Side-chain swaps in a nanobody against TraB

Target, TraB: MASTPNSLNPTGPAPKMMPEGSRKVCVLNGSRQLDQVVKGEWMTIKVLPENGLPKGIYQLAEATKPDTGKDGKESAYTGQVLHVDSKAVYQLSGKGIVEHSRSAFADLEAKGDQIVAGRTYTVGYVNGKGTARPGQAASLAQQQQRSASKGGGISL

Starting nanobody, numbered sequentially along the chain: QVQLQESGGGLVQAGGSLRLSCAAAGRTSSLDSVGWFRQAPGKEREFVGTMILLNGATYYADSVKGRFIISRDNAKNTVYLQMNSLKPEDTAVYYCAALEDGVVYSGDADYWGQGTQVTVSS

Backbone model:
Amino acid sequence: MASTPNSLNPTGPAPKMMPEGSRKVCVLNGSRQLDQVVKGEWMTIKVLPENGLPKGIYQLAEATKPDTGKDGKESAYTGQVLHVDSKAVYQLSGKGIVEHSRSAFADLEAKGDQIVAGRTYTVGYVNGKGTARPGQAASLAQQQQRSASKGGGISL
Amino acid sequence: QVQLQESGGGLVQAGGSLRLSCAAAGRTSSLDSVGWFRQAPGKEREFVGTMILLNGATYYADSVKGRFIISRDNAKNTVYLQMNSLKPEDTAVYYCAALEDGVVYSGDADYWGQGTQVTVSS
């Protein structure tokens, strides 16, 4: 019996073997899949729209926490949301994945807005508090008008 | 929020069968998995089995594999645990649990039911 070979190496590069319970997001073939290691095997647990995210395999365990300004720093992260959990929002930002507390999106959700994977957000941190807004850093000009102009535009 | 409610527990003779139900209400479309755990008196709660809701794939503890079957009825938002060839050591309170962000497997779950007693007499 001839087996059907993989005509497109459908797993791509072999997934990095991760500890039990590790999760990855695979953006392949027009979809975005959430996989988890269960008893040593990757199991697909959710299939979602690609939503314009770049193709790739994203290991959620490799996400970093944002600099939230505990030392008086201000920081901002801009990029597409990769994945939304009940407690966290994972964003493609710069060269990596940033794991924000979902509370950084609380103002948006309180207004009835949904956090949309694939959509670009800017998440700013001041004194440990994160505030997400849709759009690029330049789109924050509308927010600056609403909260009184102090100047200080932010370039990407 | 999701609320889980187990039912179908009771007294059964060894070798018998029972089917437990886990009815889910609320924002159930957010769930990735539903699983079953049990706790016998004086013992730690133990994993029984889980179902990945995307495709119905199931995974079981070795102690129940081949005897217990998880199934579901999507129209009723209900997951079932069919327990066959019951043994006295299966006596426990059975809990359903659900996880929004992954597979409920190790006892980390977002939602728990209140439990249903299963007693298997010898």

The structures and every effect on binding described here came from computational prediction, not from measurement.

Round 1. D101Y replaced an aspartate in the binder's CDR3 that hydrogen-bonded to the side chain and backbone of the target's S86 and lay against its like-charged D85. The result was a large predicted loss, and the starting design remained the parent sequence. The model could not place the variant reliably. Relieving repulsion from D85 may have mattered less than keeping a small, acidic side chain at this loop.

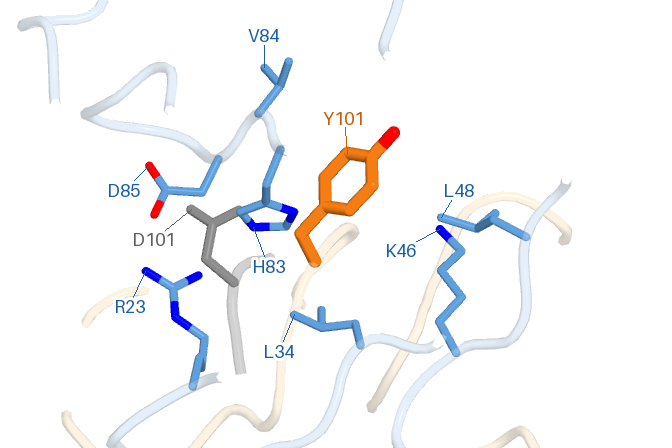
D101Y near the target's R23, K46 and D85, with the old side chain in gray, the new one in orange and target residues in blue. The close-ups each come from a single predicted structure, whose polar contacts are dashed; the text counts only contacts that most of the models share.

Round 2. G102M and V103S were made together in CDR3. G102 only grazed the target's Q36 and I45, while V103 nestled against its Q36, V38 and I45 and made a backbone hydrogen bond to Q36. By the model, the variant was much less likely to bind, and both swaps were dropped. No dependable complex emerged. Added bulk at 102, lost hydrophobic surface at 103, or both could have been responsible.

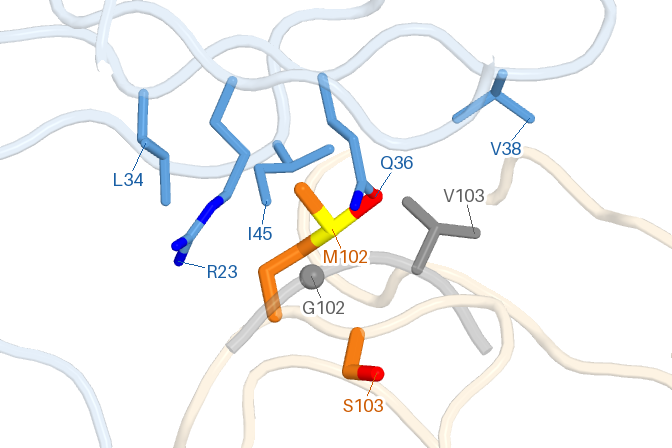
G102M and V103S with the target's Q36, V38 and I45.

Round 3. V103I enlarged that same valine, and Y105K replaced a CDR3 tyrosine resting on the target's E20 and V38. The pair gave a predicted loss and was not kept. I103 preserved the valine's contacts, and K105 formed a salt bridge with E20 but left V38. Elsewhere, the binder's D101 traded its hydrogen bond to the target's S86 side chain for a salt bridge to K46, and the binder's L54 lost the target's K46 and V47. The new charge pairs apparently did not compensate, though neither swap could be blamed individually.

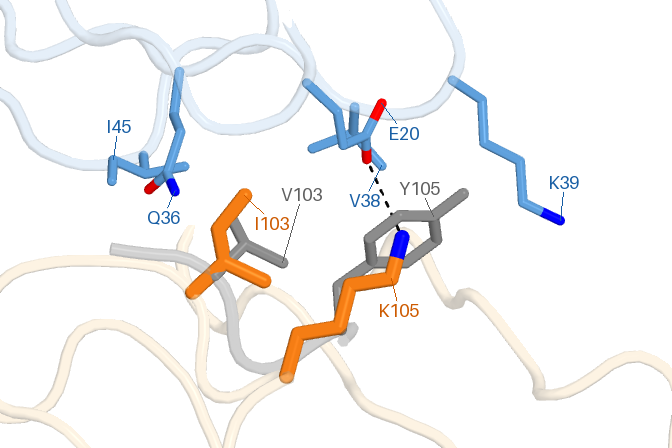
V103I and Y105K with the target's E20, Q36, V38 and I45.

Round 4. Y105L alone exchanged the tyrosine lying on the target's E20 and V38 for leucine. Predicted binding was essentially unchanged, so the parent sequence stood. L105 touched V38 but no longer reached E20, suggesting that hydrophobic cover of V38 was sufficient and the ring dispensable.

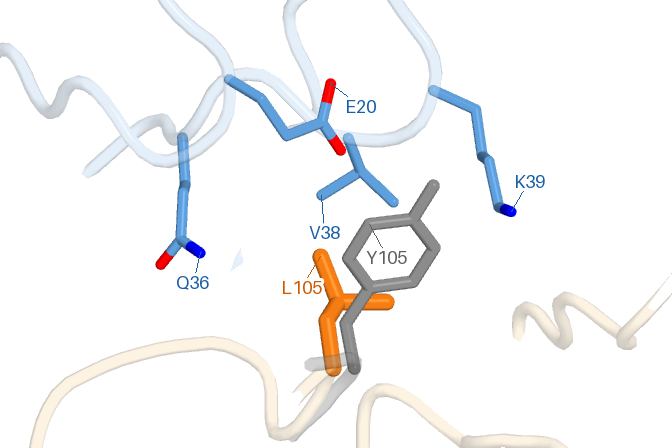
Y105L with the target's E20 and V38.

Round 5. D32N neutralized an aspartate in the binder's CDR1 that leaned on the target's I45 and formed a salt bridge with its K46. A large predicted loss followed, and the aspartate stayed. The variant's position on the target was uncertain. Because asparagine is nearly the same size and shape, the missing negative charge opposite K46 was the likeliest cause.

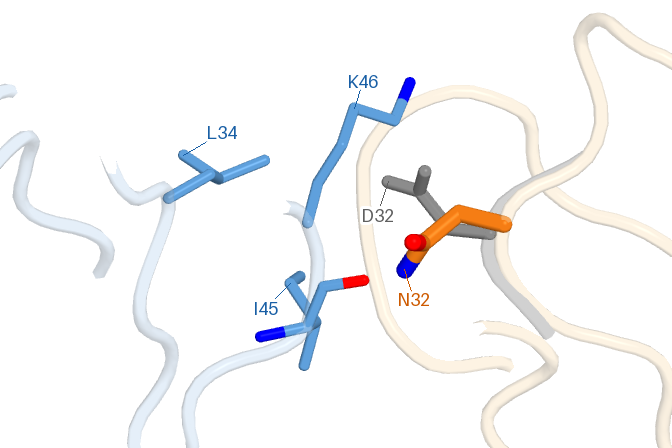
D32N with the target's I45 and K46.

Round 6. I52F put an aromatic ring in CDR2, where isoleucine had contacted the target's M43 and I45. The model judged this variant less likely to bind, and it was set aside. F52 touched both residues, and the binder's D101 found new polar partners in the target's R23, K46 and H83. However, the binder's L54 came away from I45, K46 and V47, so the ring may have propped CDR2 off that target strand.

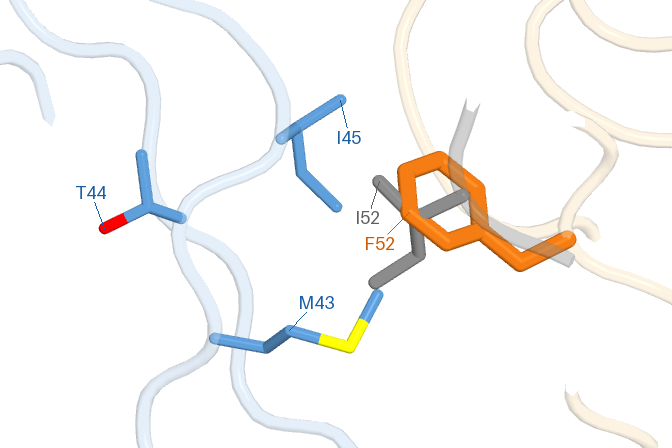
I52F with the target's M43, T44 and I45.

Round 7. V103M substituted a longer, flexible side chain for the binder's valine against the target's Q36, V38 and I45. This brought a large predicted loss, and valine was retained. The model settled on no trustworthy arrangement. Methionine is also hydrophobic, so the site probably depended on valine's compact, branched shape.

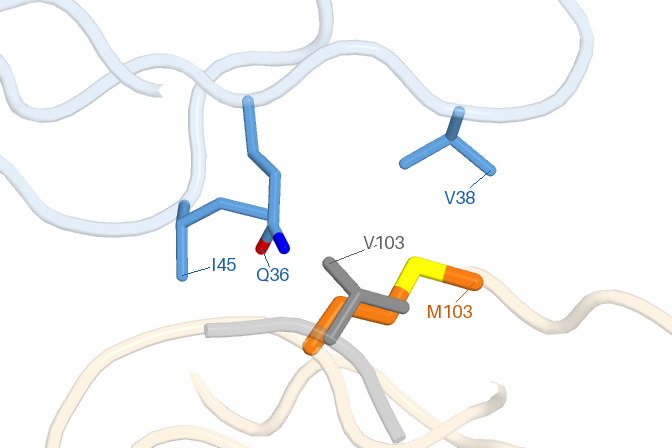
V103M with the target's Q36, V38 and I45.

Round 8. G102D added an acidic side chain where the binder's glycine had just brushed the target's Q36 and I45. The outcome was a predicted loss, leaving the parent sequence in place. D102 hydrogen-bonded to Q36, but the neighboring D101 gave up its hydrogen bonds to the target's S86 and engaged R23 and K46 instead. Glycine may have allowed a loop shape that a side chain disturbed.

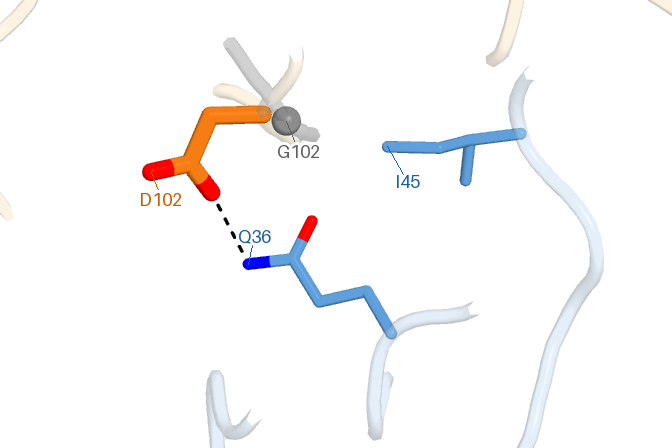
G102D with the target's Q36 and I45.

Round 9. I52L moved the branch point of the CDR2 side chain touching the target's M43 and I45, without changing its size. The variant was less likely to bind, by the model, and was discarded. L52 kept I45 but lost M43, and the binder's L54 again slipped off the target's K46 and V47. Like phenylalanine, leucine branches farther from the backbone than isoleucine, which may have fitted this spot poorly.

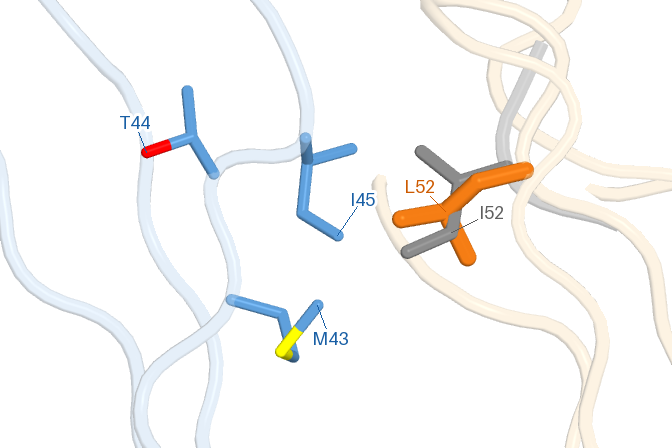
I52L with the target's M43, T44 and I45.

Round 10. G102Y placed a large ring at the binder's glycine, which had made only glancing contact with the target's Q36 and I45. The predicted loss was large, and glycine remained. No reliable complex was available to inspect. Together with G102D, this suggested that position 102 needed either very little bulk or glycine's backbone freedom.

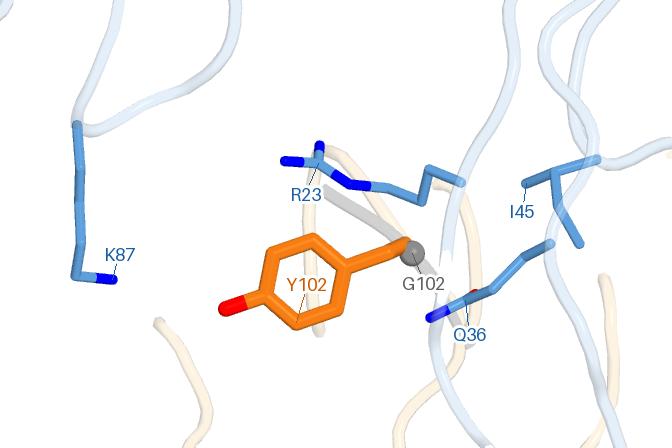
G102Y with the target's R23, Q36, I45 and K87.

Round 11. S29F changed a CDR1 serine with no consistent target contact, and Y59E changed a CDR2 tyrosine lying against the target's V38 and K39. Together they produced a predicted gain and became the new parent sequence. F29 also stayed clear of the target, while E59 kept V38 and K39 and added M43. The binder's Y60 gained a backbone hydrogen bond to K39, although its K65 came near that like charge and its L54 lost the target's V47. An acid beside K39 was a plausible explanation, but an indirect contribution from F29 could not be excluded.

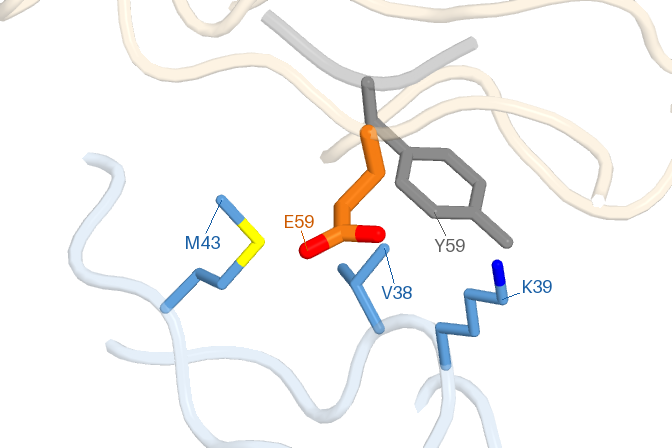
Y59E with the target's V38, K39 and M43.

Round 12. V103Y introduced a ring at the binder's valine, which still sat against the target's Q36, V38 and I45. The model found the variant far less likely to bind, and the swap was rejected. Its placement was too uncertain to read contacts from. As with methionine, the side chain was probably too large for the space.

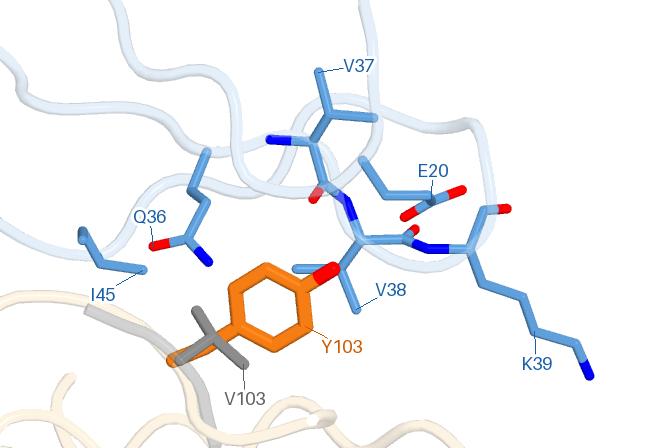
V103Y laid onto the earlier design's pose, with the target's Q36, V38 and I45.

Round 13. I52T made the CDR2 residue smaller and more polar; in this parent sequence, the isoleucine touched only the target's M43. The swap yielded a predicted gain and was carried forward. T52 contacted the target's I45, which the binder's L54 released. The binder's N55 gained a hydrogen bond to the target's T44 backbone, and its E100 gained one to S86. Threonine branches at the same carbon as isoleucine but with less bulk, which may have let CDR2 settle more comfortably than phenylalanine or leucine had in the earlier parent sequence.

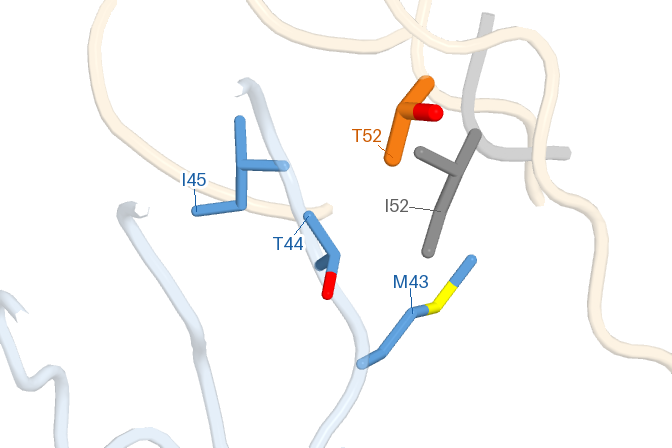
I52T with the target's M43, T44 and I45.

Round 14. L54F enlarged a CDR2 leucine whose contact with the target had by then narrowed to K46. By the model, this design was more likely to bind, and it became the parent sequence. F54 lay along the target's T44, I45, K46 and V47. The binder's T52 lost I45, its N55 lost the T44 hydrogen bond and its V103 lost contact with M43, but the ring's broad coverage of the strand apparently outweighed those changes.

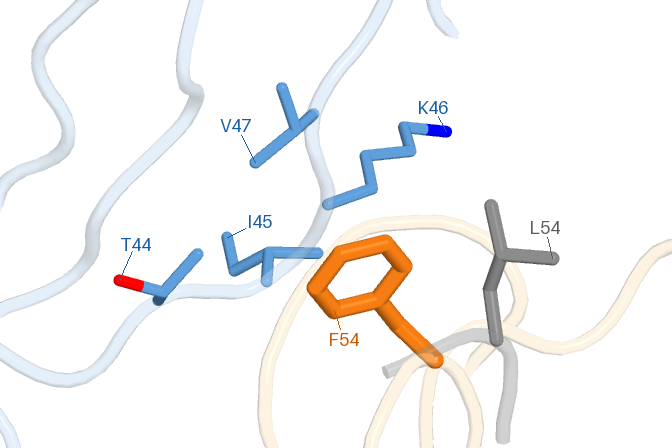
L54F with the target's T44, I45, K46 and V47.

Round 15. D101S shortened and neutralized the binder's aspartate, which lay near the target's D85 and hydrogen-bonded to its S86. A large predicted loss ruled the swap out. S101 still touched D85 and bonded to the S86 backbone, but not to its side chain. Farther away, the binder's E59 lost a salt bridge it had by then formed with the target's K39, and Y60 lost its hydrogen bond there. This hinted that position 101 helped set the orientation of the whole binder.

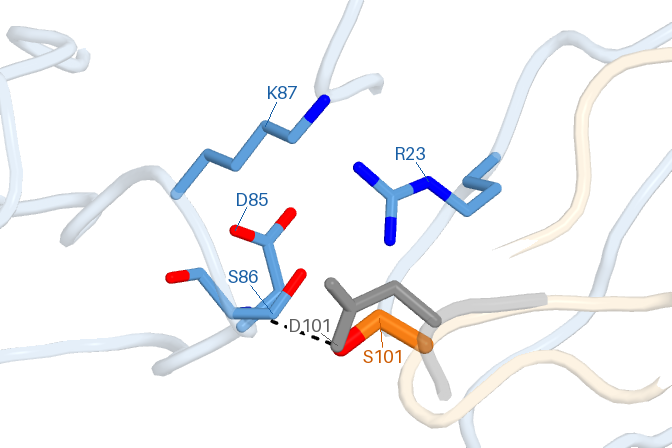
D101S with the target's R23, D85, S86 and K87.

Round 16. D101Q offered a longer, neutral amide in place of the same aspartate at the target's D85 and S86. The variant was much less likely to bind, according to the model, and the parent sequence held. Q101 reproduced the aspartate's contacts and hydrogen bonds, and only the binder's E100 lost touch with S86, so contacts explained little. All replacements tried at 101 had removed the charge, suggesting that attraction to the target's nearby R23, K46 and K87 outweighed repulsion from D85.

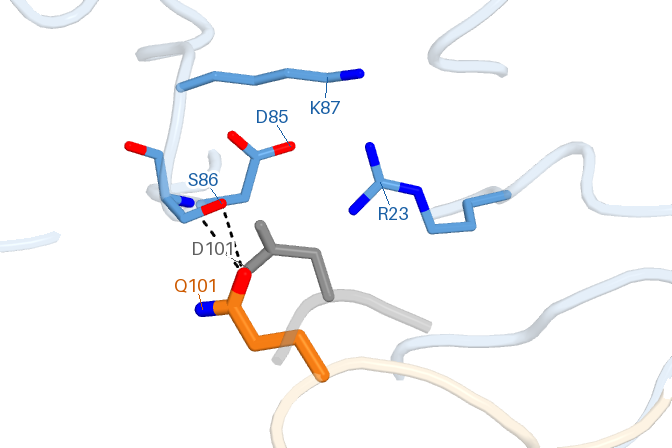
D101Q with the target's R23, D85, S86 and K87.

Round 17. E59W replaced the CDR2 glutamate that contacted the target's V38, K39 and M43 and formed a salt bridge with K39. It registered a predicted loss and was not adopted. W59 touched the target's K39 and E41 but left V38 and M43. The binder's Y105 gained a hydrogen bond to the target's E20, while its Y60 and D62 lost their polar links to K39. The bulky, neutral ring probably disrupted the network around that lysine.

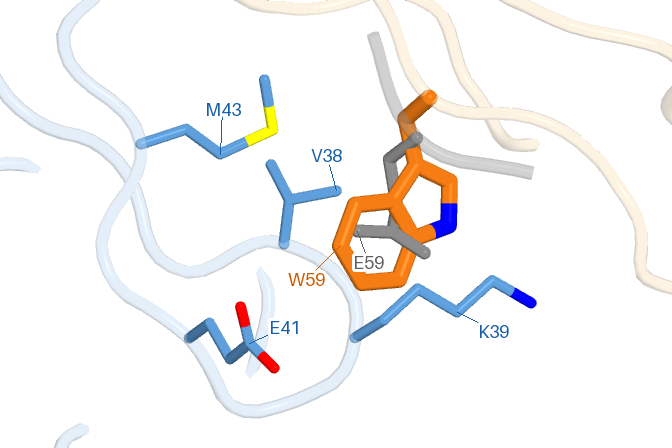
E59W with the target's V38, K39, E41 and M43.

The best design came from round 14 and carried S29F, I52T, L54F and Y59E. It showed a large predicted gain over the starting nanobody, with a confidently modelled interface.

Final sequence: QVQLQESGGGLVQAGGSLRLSCAAAGRTFSLDSVGWFRQAPGKEREFVGTMTLFNGATEYADSVKGRFIISRDNAKNTVYLQMNSLKPEDTAVYYCAALEDGVVYSGDADYWGQGTQVTVSS

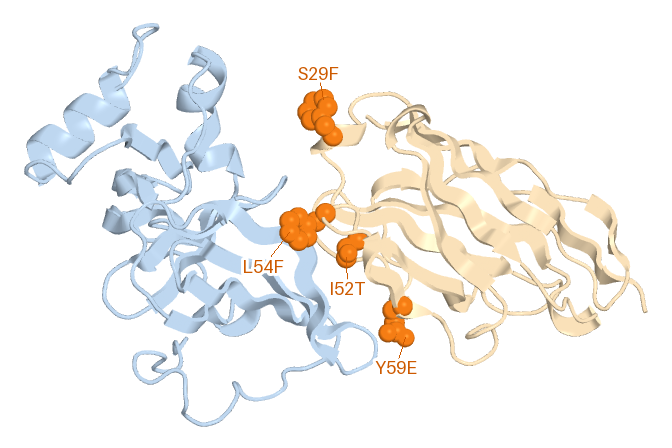
The whole final complex, with the target in pale blue, the binder in pale orange and side chains that differ from the start as orange spheres.

The predictions favored a binder that covered the target's strand residues V38, M43 and I45 with well-fitted side chains and brought acids to the surrounding lysines. On the binder, that meant D32 opposite the target's K46, and E59 with framework D62 at its K39, supported by the Y60 backbone. Aspartate was strongly preferred at 101, beside the target's S86, despite the neighboring D85. CDR2 did best with a small, branched threonine at 52, which ended up against the target's M43, and phenylalanine at 54 along T44 to V47. CDR3 favored glycine at 102 and compact valine at 103 against the target's Q36, V38 and I45, while either tyrosine or leucine served at 105 over V38. F29 had no demonstrated role of its own.

The predictions argued against neutralizing the binder's D32 or D101, adding bulk at 102 or 103, and placing leucine or phenylalanine at 52 or tryptophan at 59. New salt bridges or hydrogen bonds were no assurance of a predicted gain when established contacts slipped elsewhere.